Q: What surface does this minibinder cover on its target, a peptidase C39-like domain-containing protein?

Target: MSAMVTVPMKKMTPLPQRTATTCWYTCLEMMFTWKERDPGEIKDLLVNAGILWDDACKTGLKAKDYQRAAKALGLKAWGSGSGWSGANFASFCAASPVWVAGNWKGYNHNVVVIGASRDQVKFIDPWWEGVAEASIETWTEKLFCRGTSKEQNGAEHHAHWIGSVMAWGSAVPWGLVPE

Starting binder: MTLEELLRRIDRLKQRNRDRPLSKERSRRIRKEVGDILHGVMGIKPNTPEGEREKKRFEERLFEYIREVKRRQ

Predicted complex (target, then binder):
């Protein structure tokens, strides 16, 4: 059993602020709160970068916008064609919580991963503001569903959408081996 | 699970926890169950505009209950 790497917890997770389609935003608020940045900055930073705020609030932040959104916020966006392992998340979590977009039982959802090992993942679901744990197998079944997600109205997808994550700049998905 | 089954599940949950103070642990467990119900609701695809409006009202009711439970802890 691998030891879990958990981010240093600094502040409480905020309550959900809006609707079922704004989980991506609440997860960004958690990233900012953890970093001790003002979550009130998020909207203007995204709008100034050309993100269509009203559309994102209505239907979710689109994968095609993740790189631009991350850059605007001072985060780094990471994509994976084959998905993310527990070791990848553990490496991220040595330095940063991880904003994670995935396919939760057939619809798009966001969570924040705050800890991982090779076998387990610990995350916050913004809808009920609680910490959950799952095996990597269960996690894969619920959040990283196999296959490629499509854009809302097309067959093509952005390369980094499946298992797409954002993390603060010093965090990387490699170089640590959970004990 | 149908919307009706999810409505019954939330109604039973509310009745079990009516009018009592909540520990932090019990608040978390209740909120997690409401979250599970909400995830179920999100998977339902109504085929009429009336169904979409009803689903949306139910979503709002679930978020309101999560906030109420949080306030009671």
């Amino acid at each position: 059993m691998s030891a879990m790497v958990t981010v240093p917890m600094k502040k409480m997770t905020p309550l959900p602020q809006r609707t079922a389609t704004t989980c991506w935003y609440t997860c960004l608020e958690m990233m900012f709160t953890w970093k001790e940045r003002d979550p009130g900055e998020i909207k203007d930073l995204l709008v100034n970068a050309g993100i269509l705020w009203d559309d994102a609030c209505k239907t979710g932040l689109k994968a095609k916008d993740y790189q631009r959104a991350a850059k605007a916020l001072g985060l780094k966006a990471w994509g994976s064609g084959s998905g993310w392992s527990g070791a990848n998340f553990a490496s991220f979590c040595a330095a940063s919580p991880v904003w994670v977009a995935g396919n939760w039982k057939g619809y798009n959802h966001n969570v924040v991963v705050i800890g991982a090992s090779r076998d387990q993942v610990k995350f916050i679901d913004p809808w009920w503001e609680g910490v959950a744990e799952a095996s990597i197998e269960t996690w894969t079944e619920k959040l990283f569903c196999r296959g490629t997600s499509k854009e809302q109205n097309g067959a093509e997808h952005h390369a980094h959408w499946i298992g797409s994550v954002m993390a603060w700049g010093s965090a990387v998905p490699w170089g640590l081996v959970p004990e | 699970m149908t919307l009706e089954e999810l409505l019954r599940r939330i109604d039973r949950l509310k009745q079990r926890n009516r009018d009592r103070p909540l520990s932090k642990e019990r608040s978390r467990r209740i909120r997690k169950e409401v979250g599970d119900i909400l995830h179920g609701v999100m998977g339902i695809k109504p085929n009429t505009p009336e169904g979409e409006r009803e689903k949306k009202r139910f979503e709002e009711r679930l978020f309101e209950y999560i906030r109420e439970v949080k306030r009671r802890q």

A: It covers an aromatic-rich patch of loops and strands. The binder's second and third helices lie against the target's Trp127, Trp128 and Glu129, reaching Thr19 and Ala20 as well as Trp104, Tyr107, His109 and Asp125. All structures and binding effects here, however plausible, are computed rather than measured.

Q: What do the binder substitutions K32Y and K70R do?

A: The modelled interaction gets much weaker. Originally, Lys32 in helix 2 rests on the target's Trp128, and Lys70 in helix 3 forms a salt bridge with its Glu129. The variant cannot be placed reliably, so its contacts are unknown.

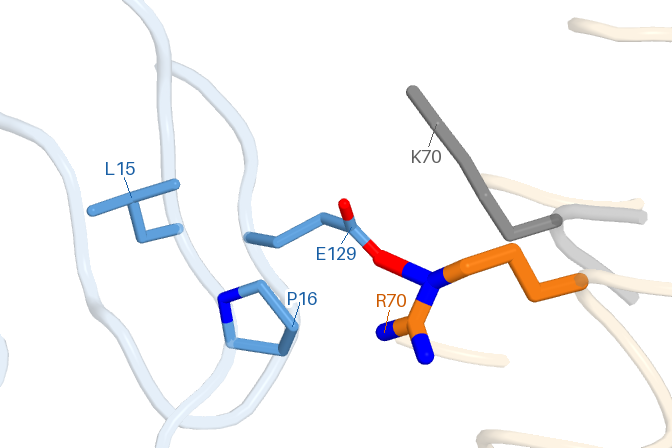
K70R near the target's Pro16 and Glu129, with the old side chain gray, the new one orange and target residues blue. In every panel, a dashed line is a polar contact in that particular model; the discussion ignores those that don't recur across predictions.

Q: What about L38M, E59L, I66G and K70M?

A: This weakens the modelled interaction. Leu38 and Ile66 originally meet the target's Trp127 and Trp128, respectively, while Glu59 grazes its Ala20. The new arrangement is uncertain, but glycine may loosen helix 3, and methionine cannot keep the salt bridge.

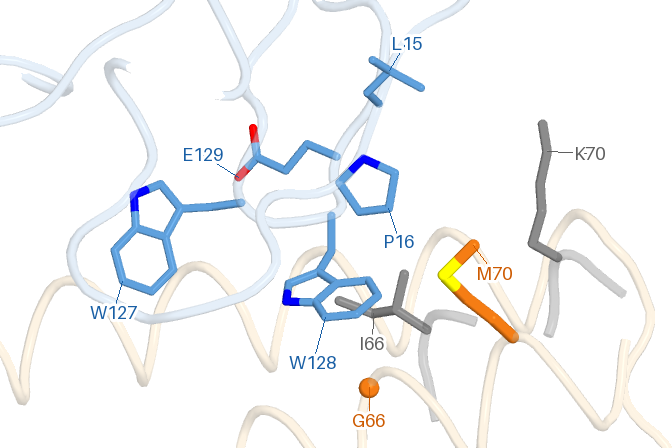
K70M and I66G beside the target's Trp127, Trp128 and Glu129.

Q: And H39I, F63W, I66F and K70W?

A: The modelled interaction becomes far weaker, with no dependable pose. The binder's His39 normally nestles against the target's Trp104, His109 and Trp127 and hydrogen-bonds to its Tyr107 and Asp125. Isoleucine cannot make those bonds, and the larger rings on helix 3 may add crowding.

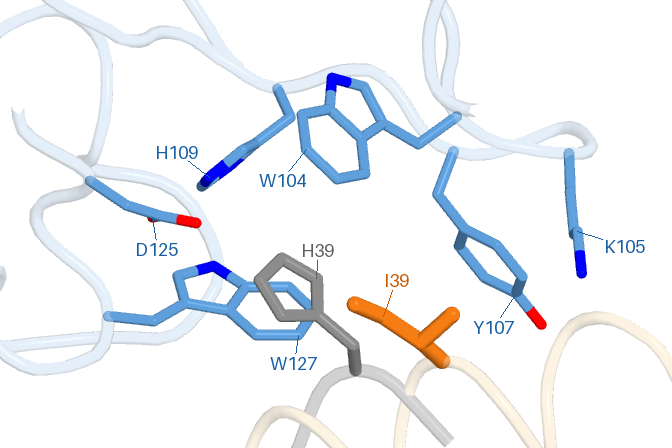
H39I among the target's Trp104, Tyr107, His109 and Asp125.

Q: How does F63L fare with K70R?

A: The pair gives a weaker modelled interaction. The binder's Phe63 lies against the target's Thr19, Ala20 and Trp127. Leucine stays hydrophobic and arginine stays positive, and without trustworthy new contacts the decline is unexplained.

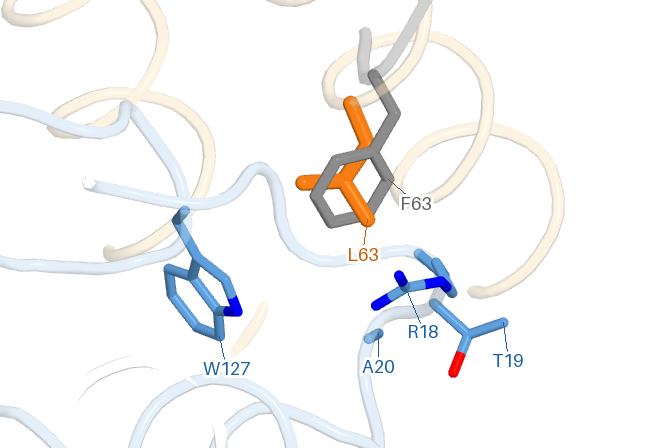
F63L beside the target's Thr19, Ala20 and Trp127.

Q: What follows from K32Q, E59I, F63W and I66T?

A: A large weakening of the modelled interaction. Lys32 and Ile66 both touch the target's Trp128 beforehand, so disturbed packing there may contribute, though the variant's placement is unresolved.

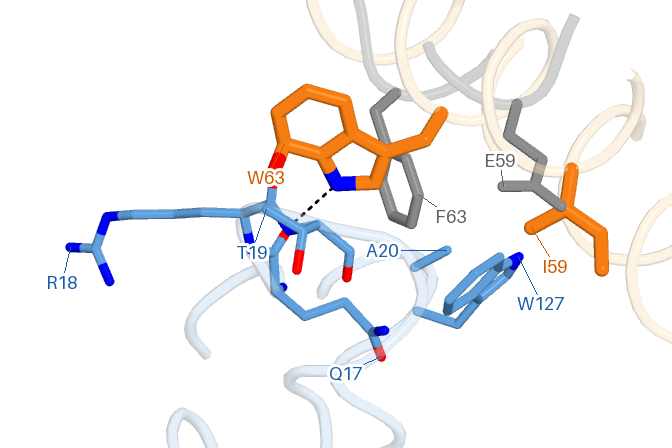
F63W and E59I near the target's Thr19, Ala20 and Trp127.

Q: Suppose the substitutions are R28I, R31F, K32V and E59M?

A: Again the modelled interaction is much weaker. Arg31 in helix 2 hydrogen-bonds to the target's backbone at Trp128 and Glu129, which a phenylalanine side chain cannot do. That is a possible cause, but no clear pose emerges.

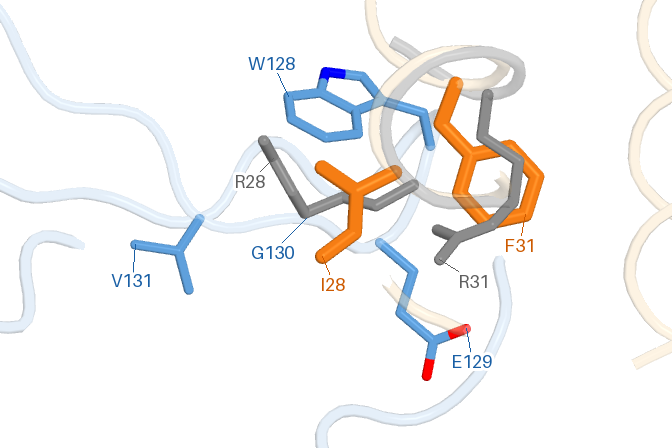
R31F and R28I, overlaid on the earlier pose, near the target's Trp128, Glu129 and Val131.

Q: What happens with I10L, L22M, R61E and I66M?

A: The modelled interaction gets weaker. Of the replaced residues, only Ile66 steadily touches the target. With the new geometry uncertain, altered packing cannot be separated from effects on the binder's fold.

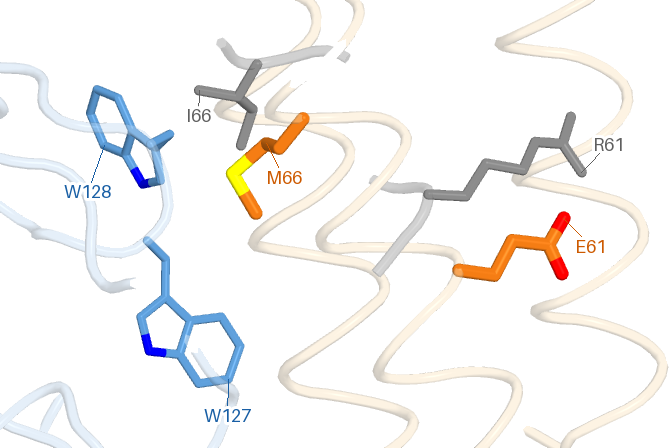
I66M and R61E, with the target's Trp127 and Trp128.

Q: And with R31Y, L38I, F63I and R67K?

A: The modelled interaction weakens sharply, and the starting design remains the running best. The variant has no settled pose. It replaces Arg31 along with side chains covering the target's Trp127, and either change could matter.

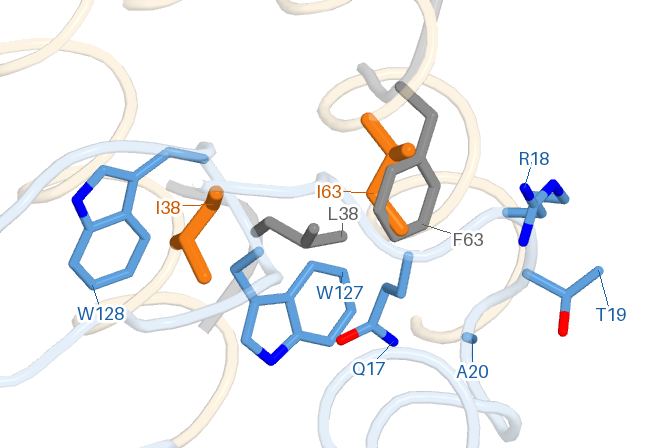
F63I and L38I near the target's Thr19, Ala20 and Trp127.

Q: What about L38S with F63L?

A: The modelled interaction gets stronger, making this the running best. Ser38 still touches the target's Trp127 and now hydrogen-bonds to it. Leu63 keeps contact with the target's Thr19 and Trp127 but loses Ala20. Elsewhere, the binder's Arg28 gains a hydrogen bond to the target's Val131 backbone, and its Ile66 reaches the target's Trp127. A small polar group may suit this tryptophan, though neither substitution is tested alone.

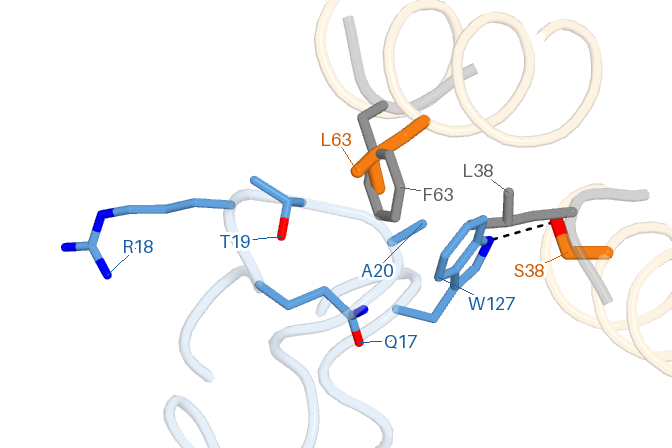
F63L and L38S beside the target's Thr19, Ala20 and Trp127.

Q: From there, what do R28K, R31T, E59D and I66N do?

A: They make the modelled interaction far weaker and leave the pose in doubt. The binder's Arg28 and Arg31 hydrogen-bond to the target's backbone in the running best, and shorter replacements may not reach it.

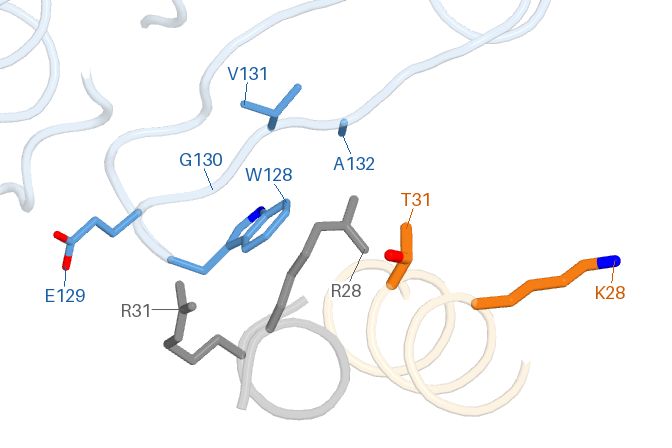
R31T and R28K, overlaid on the earlier pose, near the target's Trp128, Glu129 and Val131.

Q: How about R28A, R31F, G43Q and L63M?

A: A much weaker modelled interaction results. The new contacts are unclear, but the same arginines lose their hydrogen-bonding groups. Bulk is also added at Gly43, which only brushes the target's Lys105.

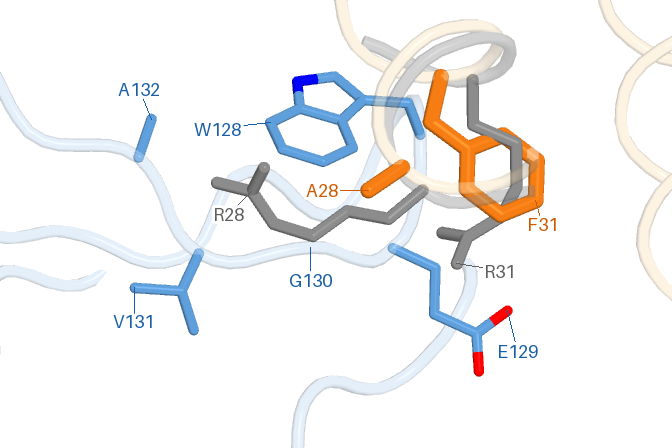
R31F and R28A, overlaid on the earlier pose, beside the target's Trp128, Glu129 and Val131.

Q: And F58L, L62A, I66Q and K70R?

A: The modelled interaction gets much stronger, and these helix 3 substitutions all join the running best. Gln66 trades packing on the target's Trp127 and Trp128 for a hydrogen bond to the Trp127 backbone. Arg70 keeps the salt bridge to the target's Glu129 and also lies against it and Pro16. Leu58 and Ala62 make no steady target contact.

Meanwhile, the binder's Arg31 swaps its backbone bond to the target's Glu129 for a salt bridge and stops packing against Trp128. The binder's Ser38 loses its hydrogen bond. Glutamine's amide and arginine's reach plausibly suit this polar edge, but K70R also appears in weaker variants, so context seems important.

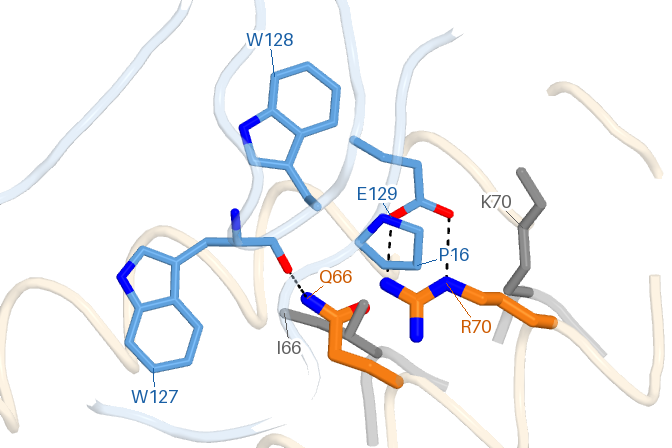
K70R and I66Q with the target's Pro16, Trp127, Trp128 and Glu129.

Q: What does adding H39D and L63M do?

A: It greatly weakens the modelled interaction. No reliable pose is available, but aspartate would replace histidine's ring with a negative charge near the target's Asp125, possibly causing repulsion.

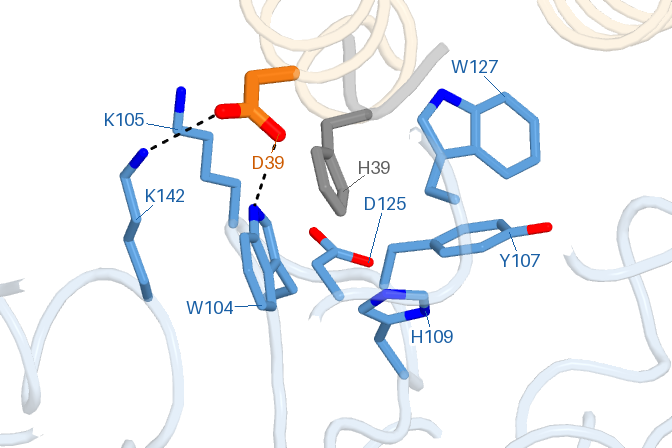
H39D among the target's Trp104, Tyr107, His109 and Asp125.

Q: What about H39F, E54R, Q66M and R70L?

A: The modelled interaction is far weaker, with uncertain placement. Phenylalanine keeps a ring but cannot reproduce the hydrogen bonds of the binder's His39. Losing the polar groups of Gln66 and Arg70 may matter too.

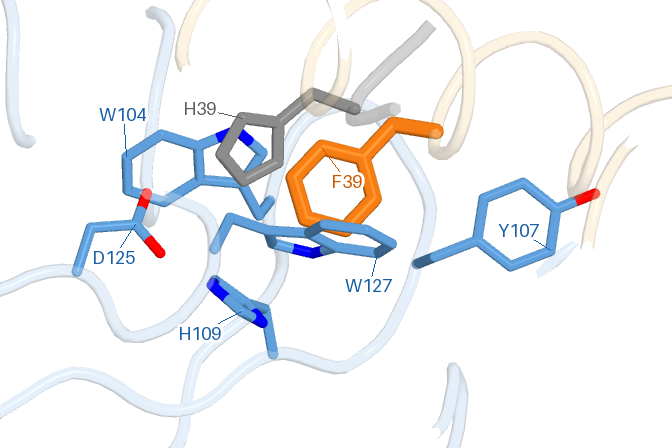
H39F beside the target's Tyr107, Asp125 and Trp127.

Q: And L63Q with R70L?

A: The modelled interaction weakens greatly. Glutamine brings polarity where Leu63 meets the target's Thr19, Ala20 and Trp127, and leucine cannot form a salt bridge with its Glu129. Either could contribute, but the new contacts are unresolved.

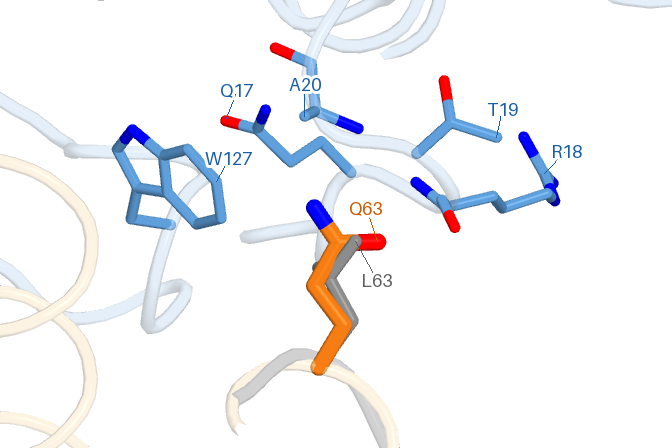
L63Q, overlaid on the earlier pose, near the target's Thr19, Ala20 and Trp127.

Q: Which design is best overall?

A: The one carrying L38S, F58L, L62A, F63L, I66Q and K70R. Its modelled interaction is much stronger than the starting design's, and its interface is confidently predicted.

Final binder: MTLEELLRRIDRLKQRNRDRPLSKERSRRIRKEVGDISHGVMGIKPNTPEGEREKKRLEERALEYQREVRRRQ

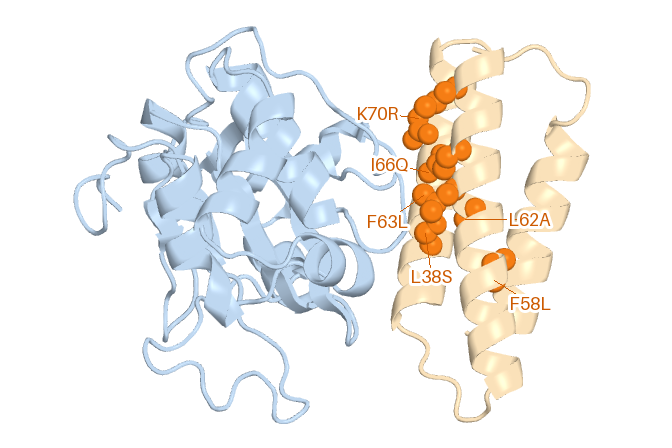
The final complex, with the target pale blue, the binder pale orange and side chains that differ from the start as orange spheres.

Q: What does this target want from a binder?

A: The predictions favor packing around the target's Trp127, bordered by polar contacts. On the binder, that means histidine at 39 for both ring packing and hydrogen bonds, hydrophobic Met42 and Leu63, and a small Ser38. The long side chains of Arg28 and Lys32 cover the target's Trp128, Gln66 offers an amide to its backbone, and Arg31 and Arg70 pair with its Glu129.

The predictions disfavor variants that replace the binder's His39 or Arg31, remove the positive charge at 70, or put tryptophan or glutamine at 63. Because substitutions always come in groups, these preferences are inferred from combinations.